Target, methionyl-tRNA formyltransferase from Youngiibacter (possibly one domain of it): MDWDEAEHDVRKLYDAWIDGWNSKDAGAMAEICDENCTIIGFDGSVMRGRAEVHSTLEGIFSNNPTGRYVKSVRAVGFPADGIAIIDSVVGMVLRGKSDINPSVNAVQSMVAVNREHGWRILHFQNTPAAYHGRPLESEKLTEELRMLIPDAWYFEKN

Starting design, a 65-residue minibinder: FAEEFRRAMAAYAASGGTSPDDKSTLQDRALELLDDDPDEFFRLLDSDDPDAQVARPAVYPLFGL

A model of the two together, with the target as the first chain:
């Protein structure tokens, strides 16, 4: 396996996942999921399979003022051929705001599999970055994410 | 902000978790309290209070997937 190509492709898969959320594009997000995926949300909610991902996200985007993620990939690993694990952290600029709200920062884990037609998300978990009693670690994470907010967003107010 | 959030959760719950107007108000109050006092916000939202149980599906989508 060409490891540089695989890492590039897997990073692009994760980018597409986050970009789909930021664009409120449920179809784009569902398309890159494996048909047997499991997606675990910030609140512990679970979606199973591509069809449920599509319908649930469509409902979320149609009915809620969702915010936008700023992301930072921490690691990409390949424990076996055709299997990748992506570790990342995210912050969110909530609707109507211009800055990250540290209280909803999250740590993410994605398992991707390489199928006949390319890499797909098999498993994803979005976990609250709970820094109870550790305000300096929370501030450090938030400052790192703040530097990644696109300049254009400061003028759009999300 | 905390009292307004509790009231908004109660109003939404009284509608059976179905009123779009009460949902919109609940979401506004949630974002205000989160910004002002996030520890109190999560304590109220994640409590065993039946109103909070009804409110959670209407509030958590604001914070991501």

The site centers on a largely aromatic pocket formed by the target's Trp17, Trp21, Tyr69 and Phe124, with loops around it. The binder's last residue, Leu65, sits in this pocket and uses its backbone to hydrogen bond with target Phe42, Tyr69 and Asn126. Just before it, the binder's fifth helix lays Tyr60, Pro61, Leu62 and Phe63 across the loops. From the second helix, Gln27 hydrogen bonds to target Asn64 and Leu34 meets target Asn101, while Pro38 in the third helix rests on target Ser103.

All structures and effects on binding here are a prediction model's estimates, not measurements. Each trial is compared with the template, the best design so far, and every mutation is in the binder.

The first trial, Phe42Asn + Pro61His, ranks far lower than the starting template. The model cannot place the variant with confidence. The binder's own Phe42, in the third helix, only grazes target Ser103 and Val104, and Pro61 lies against target Asn64. Losing a hydrophobic ring could weaken the fold, and histidine may not fit the proline's space, but the two effects cannot be separated.

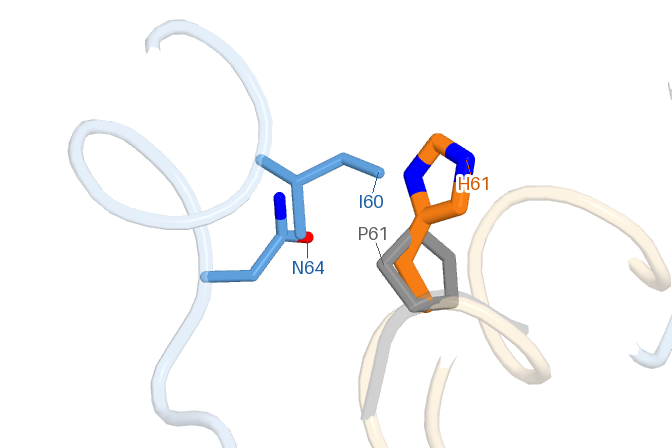
Pro61His near target Ile60 and Asn64, with the old side chain in gray, the new one in orange and target residues in blue. Each close-up shows one of several predicted models, with close polar atoms joined by dashes; the text goes by what most predictions agree on, which may be fewer bonds.

With Gly64Phe, predicted affinity falls steeply. The glycine, in the terminal loop, sits in light contact with target Trp21, Tyr69 and Met92. The new ring lies instead on target Phe42 and Asp43, and binder Tyr60 loses its contact with that phenylalanine. Leu34 also leaves target Asn101. The added bulk seems to displace existing packing.

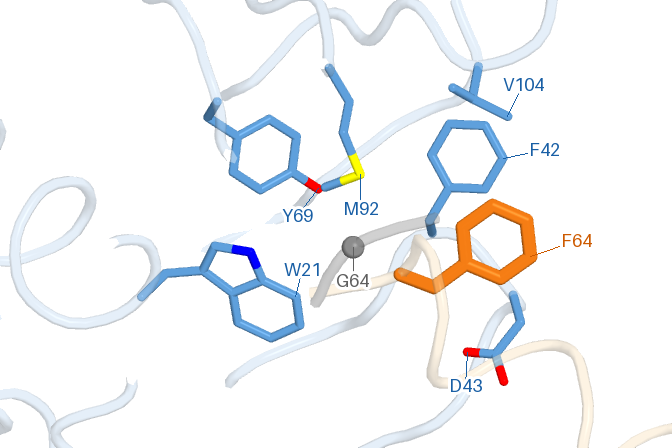
Gly64Phe with target Trp21, Phe42, Asp43, Tyr69, Met92 and Val104.

Leu34Phe ranks about level with the template, which is retained. Where leucine meets only target Asn101, the ring also reaches Leu94, Ser103 and Val104. Meanwhile binder Phe63 trades target Phe42 for Leu94, and Leu65 loses target Ile39. A broader footprint at one position need not improve the whole interface.

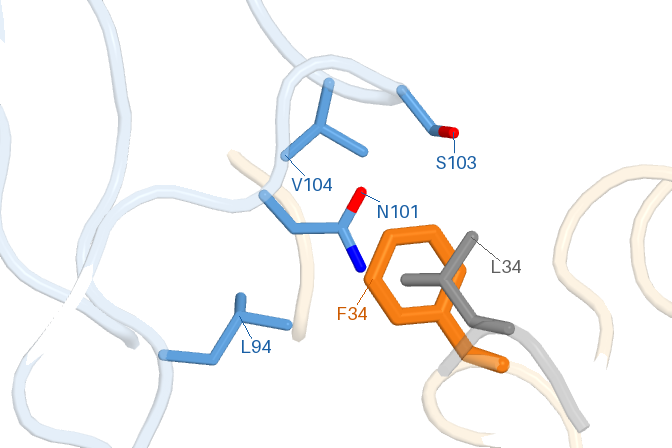
Leu34Phe among target Leu94, Asn101, Ser103 and Val104.

Leu34Ile is predicted to stabilize the complex and becomes the template. The side chain now meets hydrophobic target Leu94 in place of polar Asn101. Binder Phe63 also reaches Leu94, the backbone of binder Leu31 hydrogen bonds to target Lys97, and binder Asp35 settles against that lysine. Since phenylalanine reached Leu94 without benefit, the gain may come from how the compact, branched isoleucine seats the second helix beside Lys97.

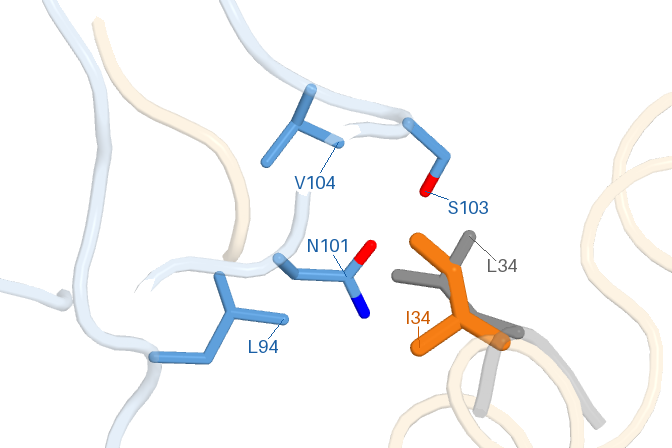
Leu34Ile with target Leu94, Asn101, Ser103 and Val104.

Lys23Ser + Ile34Gln + Leu62Trp drops far down the ranking. No reliable binding arrangement emerges. In the template, Lys23 hydrogen bonds from the second helix to target Asn64 and the backbone of Asn63, a reach that serine probably lacks. Glutamine puts a polar group beside target Leu94, and tryptophan enlarges the residue resting on target Pro65. Any of these could be responsible.

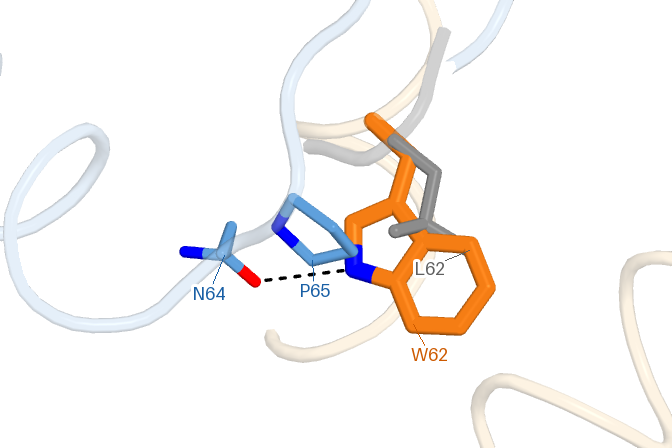
Leu62Trp beside target Asn64 and Pro65.

Phe63Trp is predicted to destabilize the complex severely. The phenylalanine fits among target Phe42, Leu94 and Val104, a hydrophobic patch next to the pocket. Tryptophan keeps Phe42 and Val104 but loses Leu94, while binder Leu65 picks up target Met47. This single change suggests that the patch accommodates a larger ring system poorly.

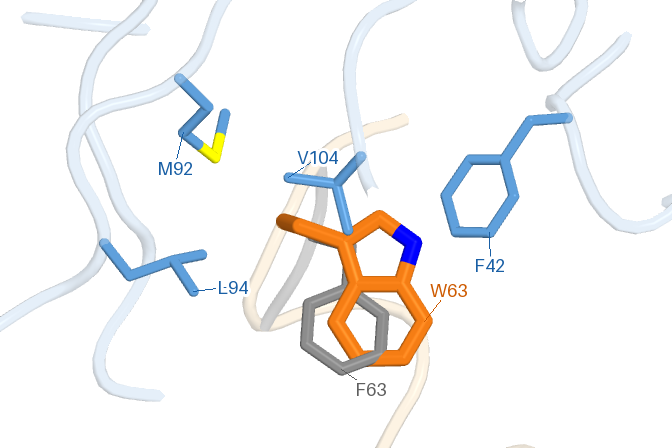
Phe63Trp with target Phe42, Met92, Leu94 and Val104.

For Gly64Ile + Leu65Trp, the predicted affinity is much lower. Isoleucine lands on target Phe42 and Asp43, and binder Tyr60 again loses its contact with Phe42. Tryptophan still touches target Trp17 and Trp21 and extends to Met47, Leu57 and Ile60, but gives up Phe124 and the backbone hydrogen bond to Phe42. Either enlargement could be pushing the tail out of position.

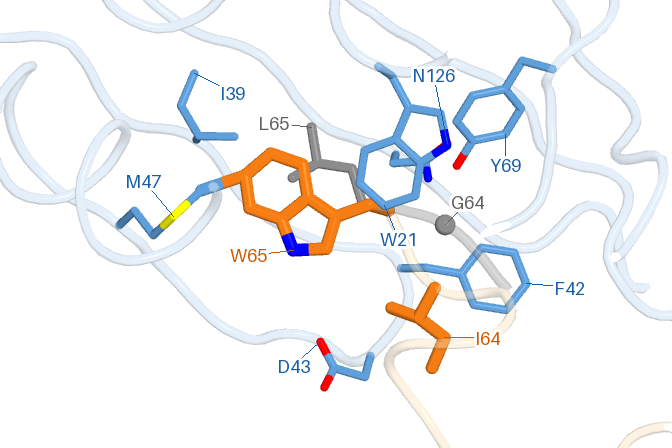
Gly64Ile + Leu65Trp with target Trp21, Ile39, Phe42, Asp43, Met47, Tyr69 and Asn126.

Asp35Glu + Leu65His also ranks far below the template. Aspartate, in the second helix, forms a salt bridge with target Lys97 and a hydrogen bond with Asn101. The longer glutamate keeps the hydrogen bond but not the salt bridge, and binder Leu31 loses its bond to Lys97. Histidine finds a hydrogen bond to target Ser45, yet leaves Trp17, Phe124 and the Phe42 backbone. Both regions lose contacts, so neither mutation can take the blame alone.

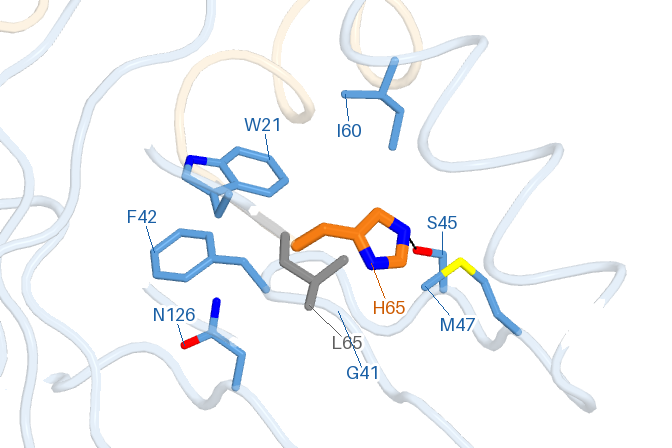
Leu65His with target Trp21, Gly41, Phe42, Ser45, Met47, Ile60 and Asn126.

A large predicted destabilization follows Lys23Ser + Gln27Met + Phe63Lys. The binder's placement becomes uncertain, so only the old contacts offer clues. Lys23 and Gln27 both hydrogen bond to target Asn64, which a short serine and a nonpolar methionine are unlikely to reproduce. Lysine at binder position 63 would also bring a charge into the hydrophobic patch.

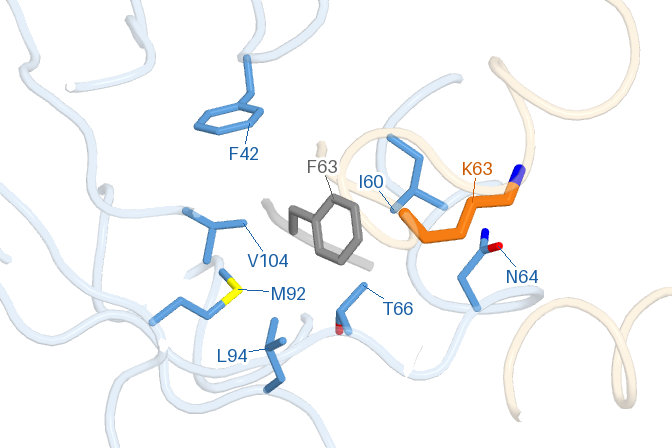
Phe63Lys, with the variant laid onto the earlier design's pose, near target Phe42, Ile60, Asn64, Thr66, Met92, Leu94 and Val104.

Tyr60Phe leaves predicted affinity essentially unchanged, and the tyrosine stays. Both rings lie against target Phe42 and Asp43, although binder Phe63 loses Phe42 in the variant. The ring appears to do the work here, with little contribution from the hydroxyl.

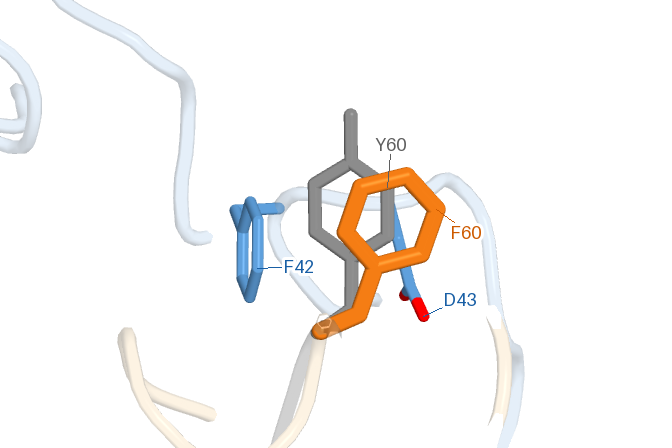
Tyr60Phe against target Phe42 and Asp43.

Tyr60His + Pro61Glu ranks much lower. The model finds no convincing way to seat it. Histidine offers a smaller, more polar ring to target Phe42, and glutamate replaces the compact proline beside target Asn64 with a flexible acid. Either could disturb the fifth helix's fit.

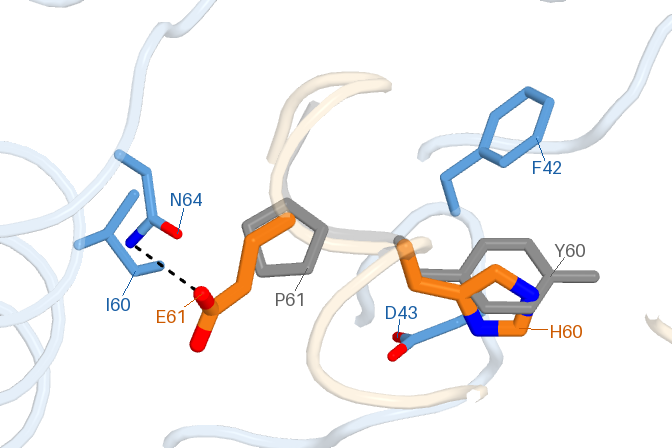
Tyr60His + Pro61Glu near target Phe42, Asp43, Ile60 and Asn64.

Predicted affinity rises with Phe1Pro + Asp22Ala + Ala58Tyr, and all three enter the template. Positions 1 and 22 have no lasting target contact before or after. In the loop preceding the fifth helix, Ala58 only skims target Asn64, whereas tyrosine lies against Asn63. Binder Lys23 shifts its side-chain partner from Asn64 to Asn63, Gln27 gains a bond to the Asn63 backbone, and Pro61 reaches target Ile60, though Phe63 loses target Phe42. Tyrosine is a plausible contributor, but it is never tested alone.

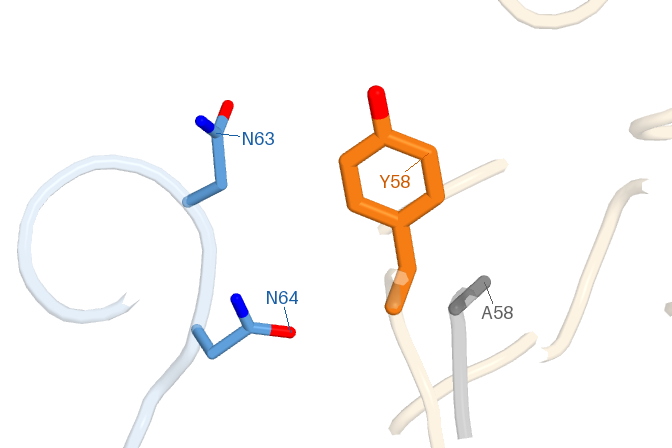
Ala58Tyr beside target Asn63 and Asn64.

Ser24Glu + Phe63Ile is predicted to stabilize the complex further, making it the new template. Neither residue at position 24 holds a target contact. Isoleucine keeps target Leu94 and Val104 and restores contact with Phe42. Binder Leu65 gains target Met29 and Tyr69 while releasing Ile39, and Ile34 leaves target Leu94. A smaller hydrophobic residue may let the tail settle better, which would fit the tryptophan result, although an indirect effect of Glu24 remains possible.

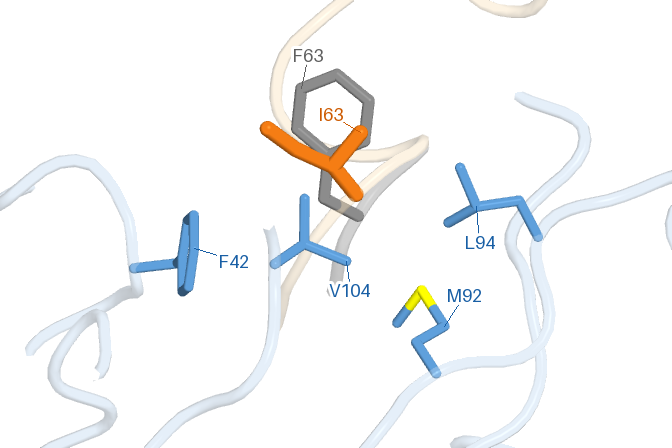
Phe63Ile with target Phe42, Met92, Leu94 and Val104.

Gly64Phe, tried on this newer template, ranks lower. The ring again occupies target Phe42 and Asp43. Binder Tyr60 and Ile63 both lose Phe42, and Leu65 loses target Met29. Every side chain tried at position 64 has displaced Tyr60 from Phe42, suggesting that glycine is useful because it leaves room.

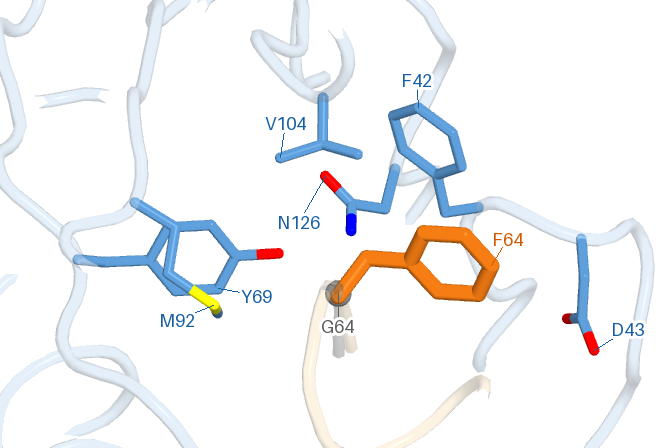
Gly64Phe with target Phe42, Asp43, Tyr69, Met92, Val104 and Asn126.

Leu62Lys + Leu65Ile brings a sharp fall in predicted affinity. Lysine only brushes target Pro65, where leucine sat firmly. Isoleucine preserves the terminal backbone hydrogen bonds but no longer reaches target Trp17 or Met29. Farther away, binder Lys23 and Gln27 lose their bonds to the target's Asn63 backbone, and Gln27 loses Asn64 too. The tail's hydrogen bonds alone seem unable to offset this loosening.

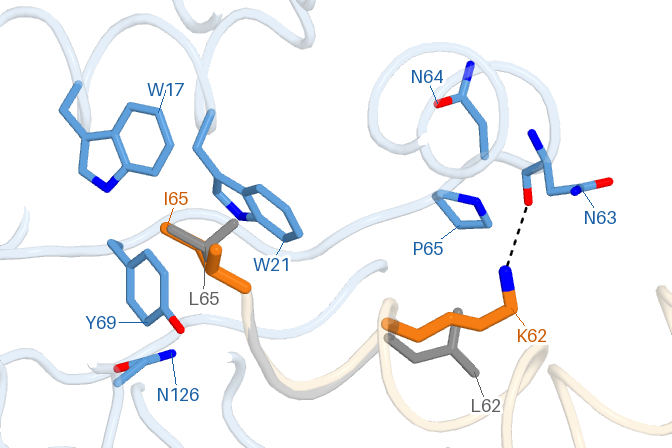
Leu62Lys + Leu65Ile with target Trp17, Trp21, Asn63, Asn64, Pro65, Tyr69 and Asn126.

Pro38Arg + Pro61Thr + Leu62Lys ranks far beneath the template. Its position on the target cannot be modelled confidently. The original residues make nonpolar contacts: Pro38 with target Ser103, Pro61 with Ile60 and Asn64, and Leu62 with Pro65. More polar replacements may suit these surfaces poorly, and removing prolines could also alter the binder's shape.

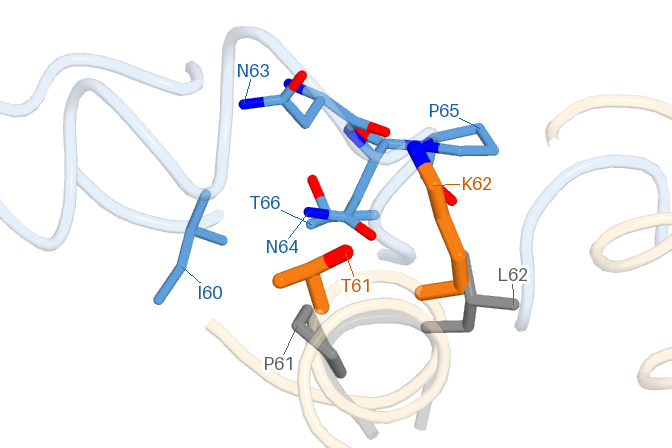
Pro61Thr + Leu62Lys, with the variant laid onto the earlier design's pose, near target Ile60, Asn63, Asn64, Pro65 and Thr66.

Ile34Val + Leu62Met makes no clear difference to the ranking and is not carried forward. Valine gives up isoleucine's contact with target Val104, while its backbone hydrogen bonds to Asn101. Methionine covers target Pro65 as leucine does. Both positions seem to tolerate conservative hydrophobic changes, at least together.

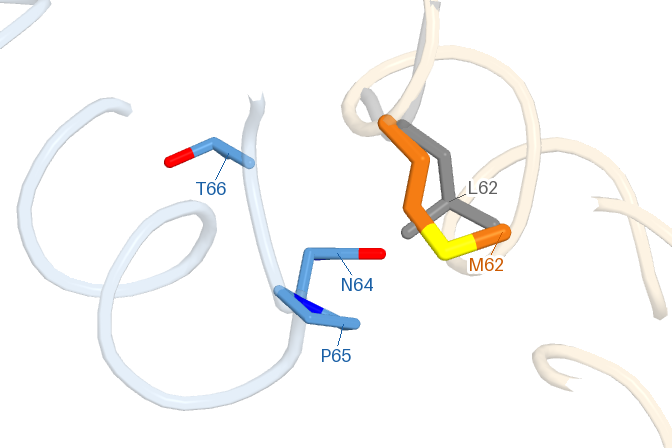
Leu62Met beside target Asn64, Pro65 and Thr66.

Ile63Leu + Leu65Phe is predicted to destabilize the complex. Leucine at 63 keeps only target Val104, losing Phe42 and Leu94. Phenylalanine preserves the terminal backbone bonds and stays against target Trp17, Trp21 and Phe124, but exchanges Met29 and Tyr69 for Ile39, Met47 and Leu57. Both changes are hydrophobic, so shape is the likelier problem, though it is unclear at which position.

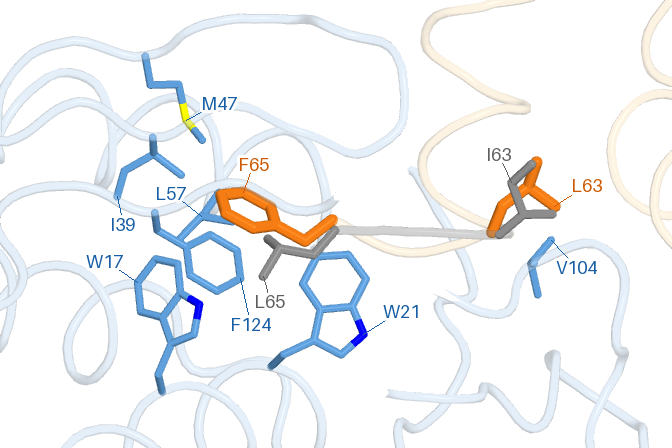
Ile63Leu + Leu65Phe with target Trp17, Trp21, Ile39, Met47, Leu57, Val104 and Phe124.

The best design carries Phe1Pro + Asp22Ala + Ser24Glu + Leu34Ile + Ala58Tyr + Phe63Ile. It ranks far higher than the start, and its interface is predicted with confidence.

Final design: PAEEFRRAMAAYAASGGTSPDAKETLQDRALELIDDDPDEFFRLLDSDDPDAQVARPYVYPLIGL

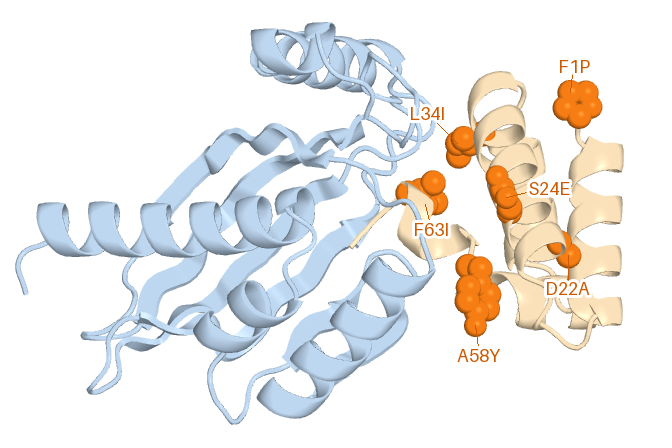
The whole final complex, with the target in pale blue, the binder in pale orange and the side chains that differ from the start as orange spheres.

For this target, the predictions favor a terminal Leu65 in the aromatic pocket, with its backbone bonded to target Phe42, Tyr69 and Asn126, and a glycine just before it. Every design that replaces this leucine ranks lower, though each also carries another mutation. Along the fifth helix, the favored residues are tyrosine or phenylalanine at 60 against target Phe42, proline at 61, leucine or methionine at 62 over target Pro65, and isoleucine at 63 on the hydrophobic patch.

Around that core, the predictions favor isoleucine at binder position 34, the only gain traced to a single mutation, and Asp35 paired with target Lys97. They also support, through combined mutations only, keeping Pro38 on target Ser103, long hydrogen-bonding side chains at 23 and 27 facing target Asn63 and Asn64, and tyrosine at 58 beside Asn63. The clearest things to avoid are bulk at binder position 64 and tryptophan at 63. Polar or charged replacements from 60 to 63 and at 65 also appear only in designs predicted to bind much more weakly.